Varying a minibinder against an SRPBCC family protein

The target is an SRPBCC family protein from Parvibaculaceae: MPSIEMTKAIKSPAQRVFETVAHLGEFAEAIPTITAAECLTDNETGSGSQWRIFRDIGGKERSTVFEVLEYEPAEWVRIVSEAGGATWDAGFEVTAKGKGKSGGSELIWTLDATPNSIKARLGLPLLMGAIEKALAPDLDAVKQYCESGS

The starting binder has 75 residues: SNNLTPEQAAARDKYQFTQAIKTLRKWKAVKKQIRAVEALGDDSAANKAKLKALNAKLSKHVMKLVALYFDFVES

Predicted starting complex, target first:
Amino acid sequence: MPSIEMTKAIKSPAQRVFETVAHLGEFAEAIPTITAAECLTDNETGSGSQWRIFRDIGGKERSTVFEVLEYEPAEWVRIVSEAGGATWDAGFEVTAKGKGKSGGSELIWTLDATPNSIKARLGLPLLMGAIEKALAPDLDAVKQYCESGS
Amino acid sequence: SNNLTPEQAAARDKYQFTQAIKTLRKWKAVKKQIRAVEALGDDSAANKAKLKALNAKLSKHVMKLVALYFDFVES
């Protein structure tokens, strides 16, 4: 099963880093390639919340529905989506580093892909490295978003 | 668009796969060029400009690969 793990040190409190990745409306504001976000559920955050996220990919706007499955404030969120013939299972772990206002956070992003079609089973292993490189700027954008705001 | 004959669909699939392989090779070649320039340790304005151009080219290949994957899976 193809998987990705990326780690980023962020000079921002764990609660702010967590909210940026776990609150999908705010995540959409942090990521430059996301063009719109639409909440589909009554609850906007927490387990069971669902959002449609619109993103420009190769000059074409595409959308995906994300669902929050696990939600542990300031520590962990798990988000799943169906896109590109695969199920994407994302985890964000946030750990406070240091103390006080000068402390920061470590963000660990894990992403597992499970192909659900013959074409995805063929294509995903060949292109997983490119997909990882396409997603890496999102983590840099989260860092910049968290560090630029107060 | 799925109005294609089986022969037309196979030709489309072969074309998409060939484009993906060509783009993957270009992406890997640009990554190698970036690593070589970085290994020089030269922070001159000329080398910074070269790295910026190479990273822009890298980004274009990455985005093309992702788009090709989506087109392949959806076709």

The site has two sides. A helical stretch of the target offers a hydrophobic surface, including Leu126, Leu127, Ala130 and Ile131, flanked by Lys119 and Lys133. Beside it, target strands and loops contribute Ile57, Gly58, Arg62 and Gly84. The binder meets both mainly through its second helix, with help from its first. Every residue numbered above 75 belongs to the target. Nothing here has been assayed: the structures and all effects on binding are a model's predictions.

The first mutant, Lys31→Asp + Val66→Ile, scores far above the start. Lys31 has no steady partner, whereas Asp31 forms a salt bridge with Lys133. Ile66, one carbon larger than valine, keeps the target's Ile57 and Ile131 and also reaches Leu127 and Ala130. Charge pairing and fuller packing may both help. This becomes the incumbent, the best design so far and the base for further replacements.

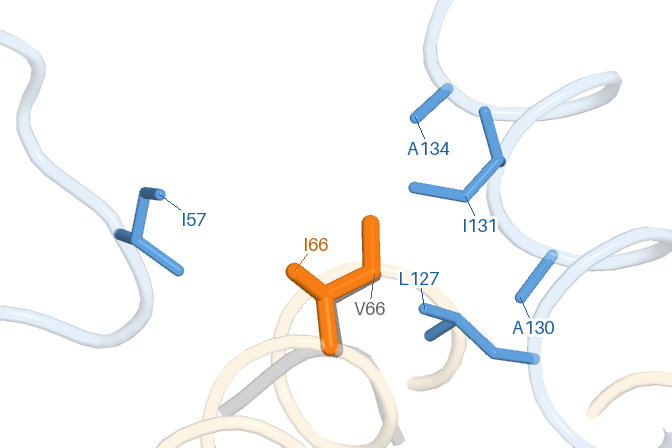
Val66→Ile is shown with target Ile57, Leu127, Ala130 and Ile131, with the old side chain gray, the new one orange and the target's residues blue. Only one of the repeated predictions is pictured each time, with dashes for its possible hydrogen bonds; the text follows the consensus of the predictions, so the two can differ.

Asp13→His + Leu24→Ser outperforms the incumbent in silico, and both replacements are kept. The first helix gives up a salt bridge to Lys119 and most of position 24's contact with Leu126, so the gain is hard to explain. One possible benefit is that binder Arg12 no longer sits near the like charge of Lys119.

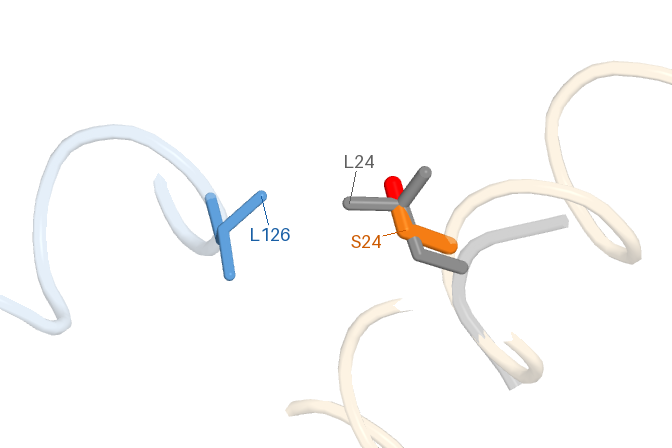
Leu24→Ser is shown beside target Leu126.

Ala67→Ile + Phe70→Tyr leaves predicted binding about level. Ile67 rests against target Gly58, and the ring at 70 trades Gly84 for target Ile57, but binder Asp71 loses its salt bridge. The incumbent stays.

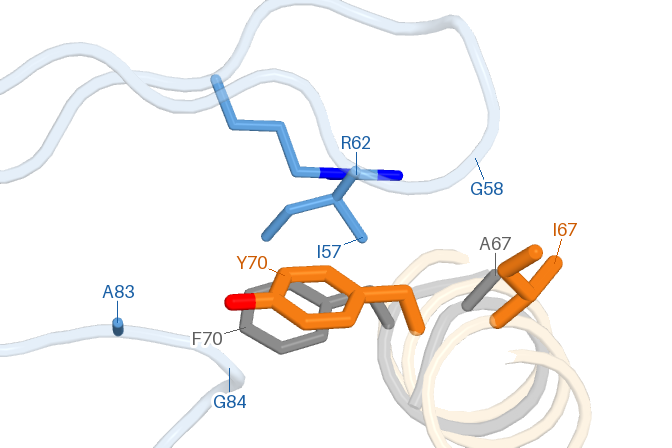
Phe70→Tyr and Ala67→Ile appear with target Ile57, Gly58, Arg62 and Gly84.

For Val62→Phe + Tyr69→His, the predicted effect is neutral, and neither is kept. Phe62 adds contact with Ile131. Histidine preserves tyrosine's hydrogen bond to the Gly84 backbone and most of its packing, which suggests that another polar ring can serve here.

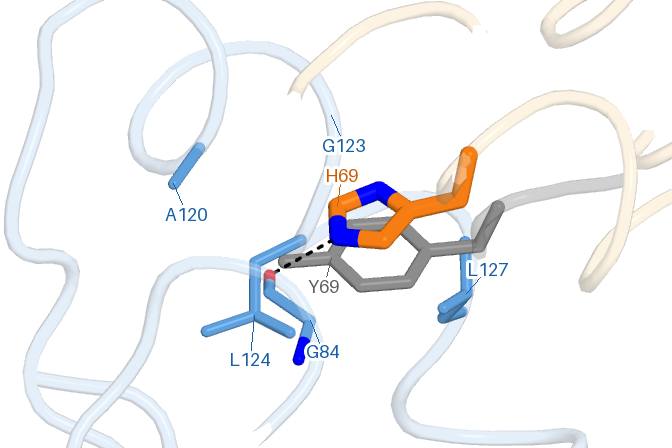
Tyr69→His sits among target Gly84, Gly123, Leu124 and Leu127.

With Asp31→Glu + Val62→Ile + Ala67→Gly, predicted binding is much weaker. The contacts do not show why, since the Lys133 salt bridge survives and Ile62 keeps valine's partners. Glycine may destabilize the second helix, though its effect is not isolated.

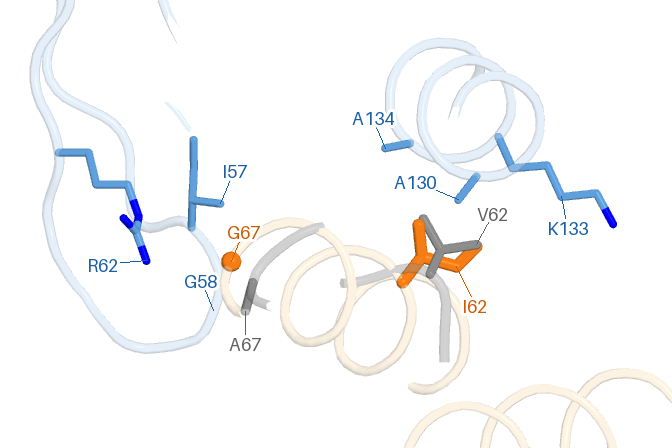
Val62→Ile and Ala67→Gly are drawn with target Ile57, Arg62, Ala130 and Ala134.

Trp27→Ile + Tyr69→Met scores far below the incumbent. Ile27 loses Gly129 and Ala130, small residues that leave room for tryptophan's broad ring. Met69 still touches Gly123 and Leu127, but gives up the Gly84 hydrogen bond and the rest of tyrosine's packing. Either loss could matter.

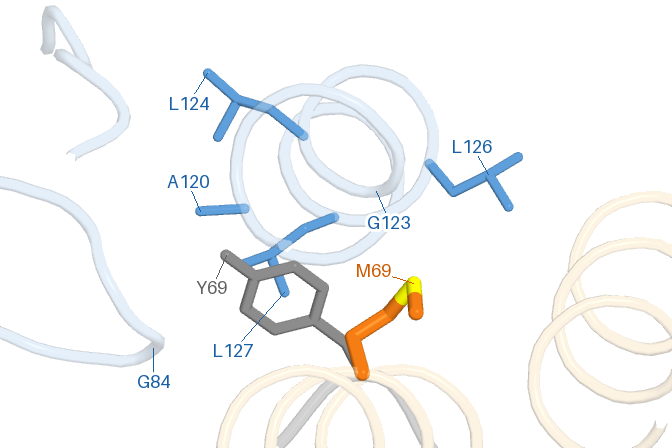
Tyr69→Met is shown with target Gly84, Ala120, Gly123 and Leu127.

His13→Asp + Trp27→Ile roughly ties with the incumbent and is set aside. Asp13 restores the Lys119 salt bridge, while Ile27 contacts only Ala130. Unless that bridge masks a cost, the tryptophan is dispensable, pointing to Met69 as the previous mutant's likelier problem.

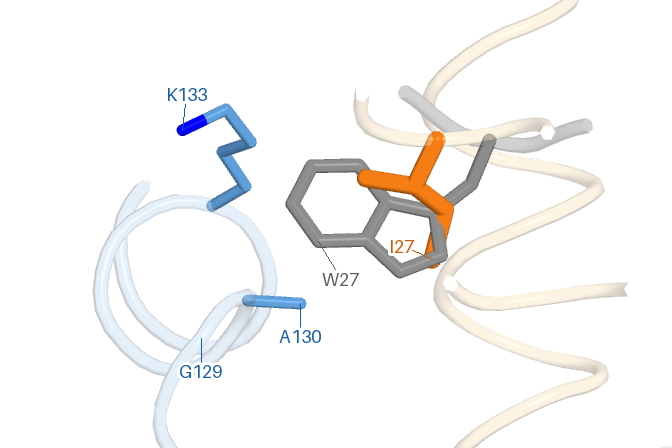
Trp27→Ile appears beside target Gly129, Ala130 and Lys133.

Phe17→Tyr + Ala20→Met + Ala67→Asn is predicted to strengthen binding. Tyr17 keeps a ring against Leu126 and adds packing and a backbone hydrogen bond at Leu122. Where alanine hardly reached the target, Asn67 hydrogen bonds to its Ile57 backbone and its Arg62. Met20 only grazes Leu126, so the new polar contacts seem the likelier cause. All three join the incumbent.

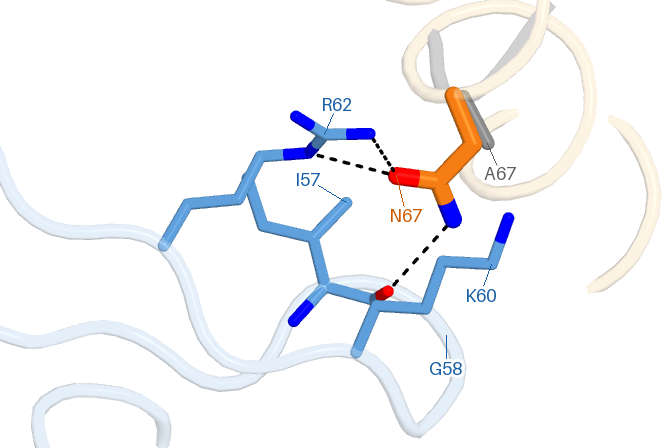
Ala67→Asn is drawn with target Ile57, Gly58, Lys60 and Arg62.

The predicted effect of Tyr17→Ile + Val62→Glu is strongly negative. Ile17 holds neither Leu122 nor Leu126. Glu62 still lies against Ala130 and Ala134, but alanines cannot satisfy a carboxylate, so an unpaired charge may compound the loss of the ring.

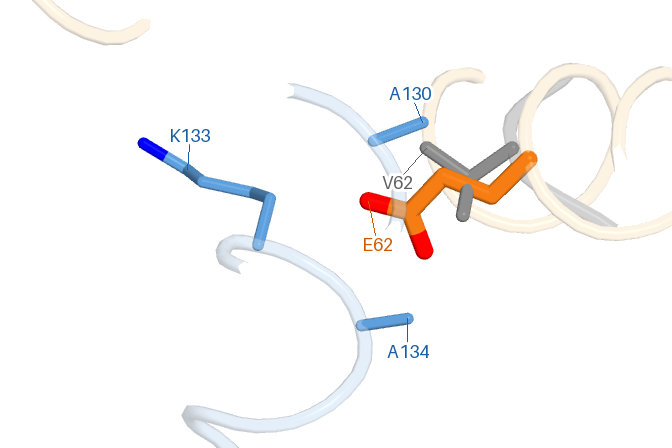
Val62→Glu is shown near target Ala130, Lys133 and Ala134.

Asp31→Glu + Asn67→Glu + Tyr69→Thr underperforms in silico by a wide margin. Glu31 keeps its salt bridge, and Glu67 exchanges two hydrogen bonds for a bridge to target Lys60. The short Thr69, like methionine earlier, retains only Gly123 and Leu127. That parallel implicates position 69, although Glu31 has also appeared in two steep drops.

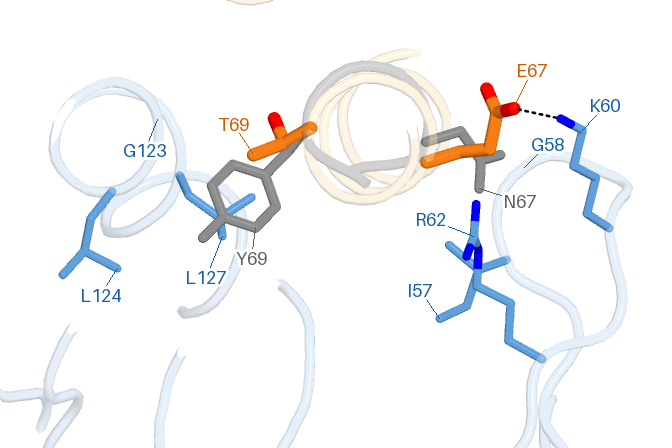
Tyr69→Thr and Asn67→Glu appear with target Lys60, Arg62, Gly123 and Leu127.

Met20→Ile + Leu65→Ala makes little predicted difference, so the incumbent stands. Ile20 settles against Leu126, while Ala65 nearly lets go of Ala130. Binder Ile66 picks up that alanine, perhaps compensating.

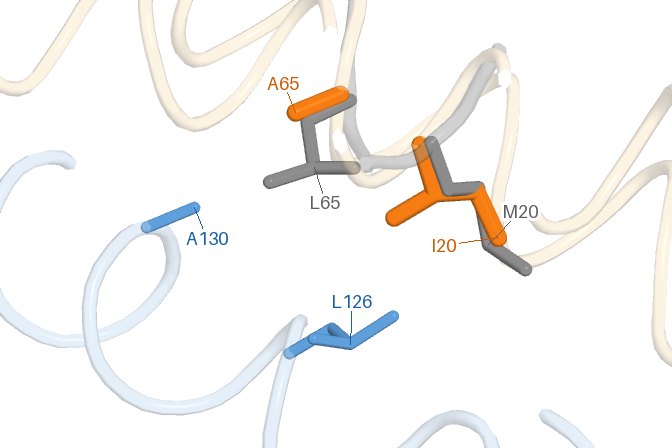
Leu65→Ala and Met20→Ile are shown with target Leu126 and Ala130.

Ser24→Trp + Leu65→Tyr is predicted to weaken binding. Both new rings reach Leu126, and Trp24 hydrogen bonds to its backbone. However, binder Tyr17 and Ile21 lose that same leucine, and Tyr17 loses its hydrogen bond. The bulky newcomers may simply displace useful contacts.

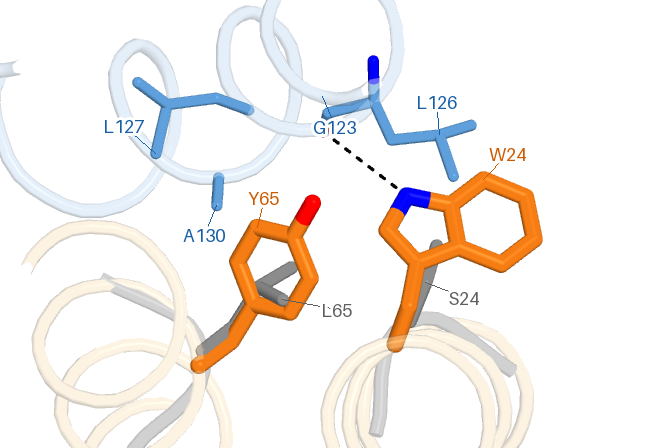
Leu65→Tyr and Ser24→Trp are drawn with target Leu126, Leu127 and Ala130.

His13→Glu + Asn67→Val scores alongside the incumbent without replacing it. Glu13 forms a salt bridge with Lys119 in place of a hydrogen bond, while valine cannot make asparagine's two hydrogen bonds. The changes may cancel, or both may be minor.

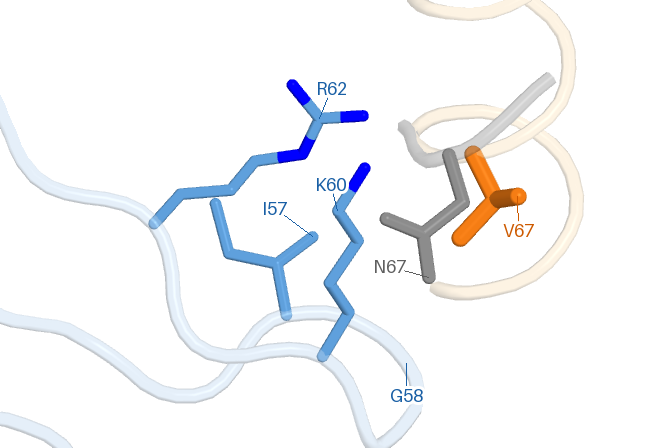
Asn67→Val appears near target Ile57, Gly58 and Arg62.

With Tyr17→Phe + Val73→Glu, predicted binding is essentially unchanged, and neither is adopted. Phe17 loses the hydrogen bond but still covers Leu122 and Leu126, suggesting that the ring matters more than the hydroxyl. Glu73 trades packing against Lys119 and Ala120 for hydrogen bonds to Ser117 and the Gly85 backbone.

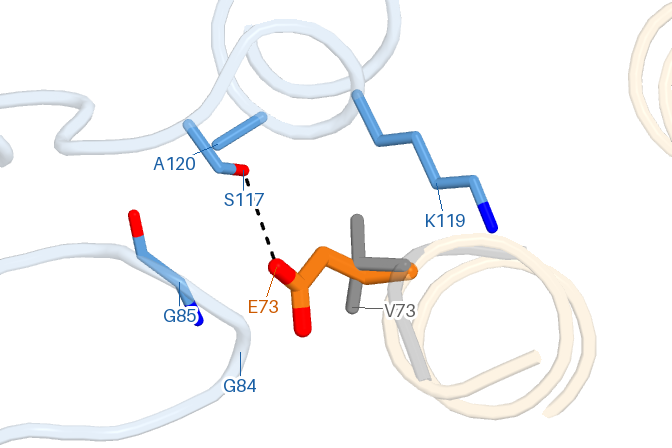
Val73→Glu is shown among target Gly84, Gly85, Ser117 and Lys119.

Tyr17→Leu + Leu65→Lys scores below the incumbent. Leu17 merely brushes Leu126, echoing isoleucine's poor reach. Lys65 gains a hydrogen bond to the Leu126 backbone but brings charge to a hydrophobic patch, and binder Asn67 loses its bond to target Arg62. Any of these could contribute.

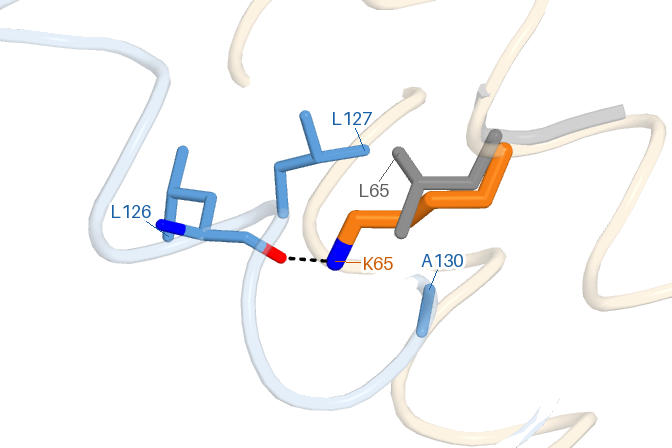
Leu65→Lys is drawn beside target Leu126, Leu127 and Ala130.

Met20→Gln + Met63→Ile performs about equally in silico and is not carried forward. Position 20 stays at the fringe of the interface. Ile63 loses target Gly58 but keeps target Ile57, which may be hydrophobic contact enough.

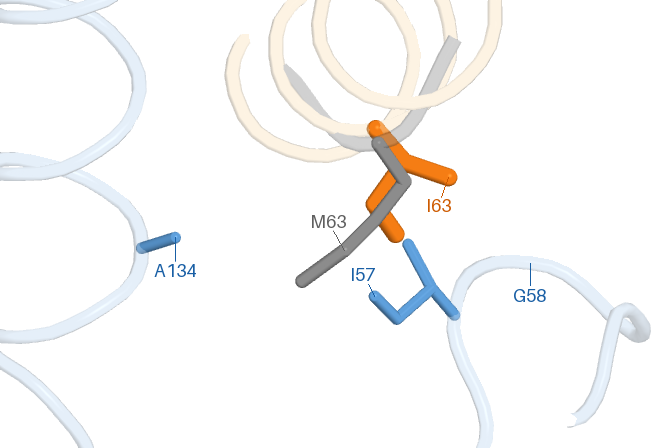
Met63→Ile appears with target Ile57, Gly58 and Ala134.

Val62→Trp + Asp71→Gln has no clear predicted effect, leaving the incumbent in place. Trp62 adds Ile131 to valine's contacts, but binder Met63 and Ile66 come away from target Ile57. The neutral Gln71 also drops the salt bridge to target Arg62, so gains and losses may balance.

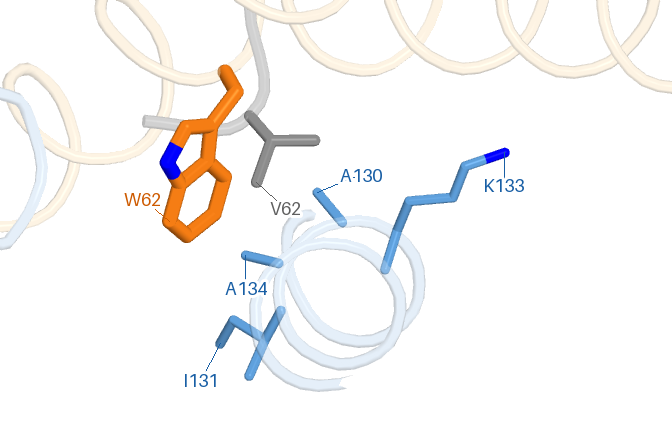
Val62→Trp is shown with target Ala130, Ile131 and Ala134.

Met20→Leu + Glu74→Arg scores about even with the incumbent and is not kept. Leu20 makes firmer contact with Leu126, while reversing the charge at 74 removes a salt bridge to target Arg62. Binder Asp71 still pairs with that arginine, which may soften the loss.

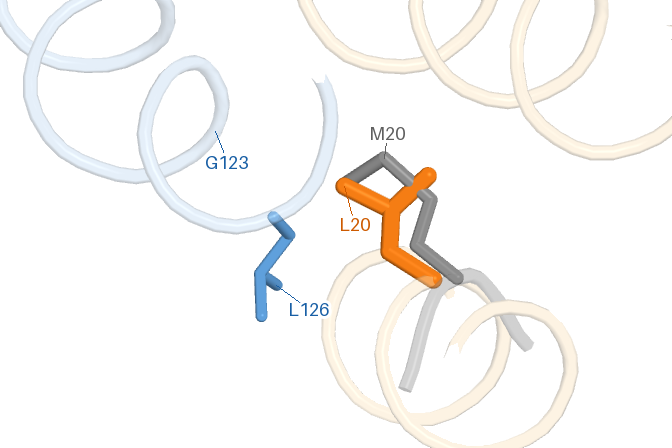
Met20→Leu is drawn near target Gly123 and Leu126.

The best design overall carries Asp13→His + Phe17→Tyr + Ala20→Met + Leu24→Ser + Lys31→Asp + Val66→Ile + Ala67→Asn. It scores far above the start, and its interface is predicted with confidence.

Its sequence is: SNNLTPEQAAARHKYQYTQMIKTSRKWKAVDKQIRAVEALGDDSAANKAKLKALNAKLSKHVMKLINLYFDFVES

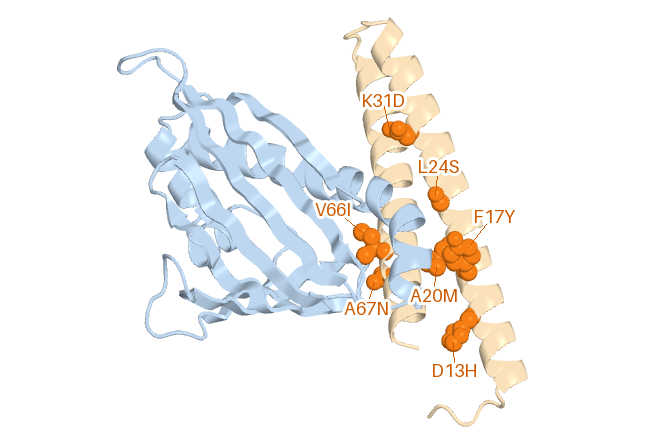
The final complex shows the target in pale blue and the binder in pale orange, with side chains that differ from the start as orange spheres.

Against this target, the predictions favor a hydrogen-bonding ring at binder position 69, tyrosine or histidine, spanning Gly84 and the helical surface. They also favor an aromatic ring at 17 against Leu122 and Leu126. Isoleucine at 66 in the hydrophobic center and aspartate at 31 opposite Lys133 together give the largest predicted gain. Asparagine at 67 suits the target's Ile57 backbone and Arg62, though it appears replaceable. Position 20 is permissive, and 62 accepts large hydrophobic rings.

The predictions argue against methionine or threonine at 69, aliphatic side chains at 17, charge at 62 or 65, glycine at 67, glutamate at 31, and bulky rings at both 24 and 65. Each was tried only alongside other replacements, so these cautions remain inferences.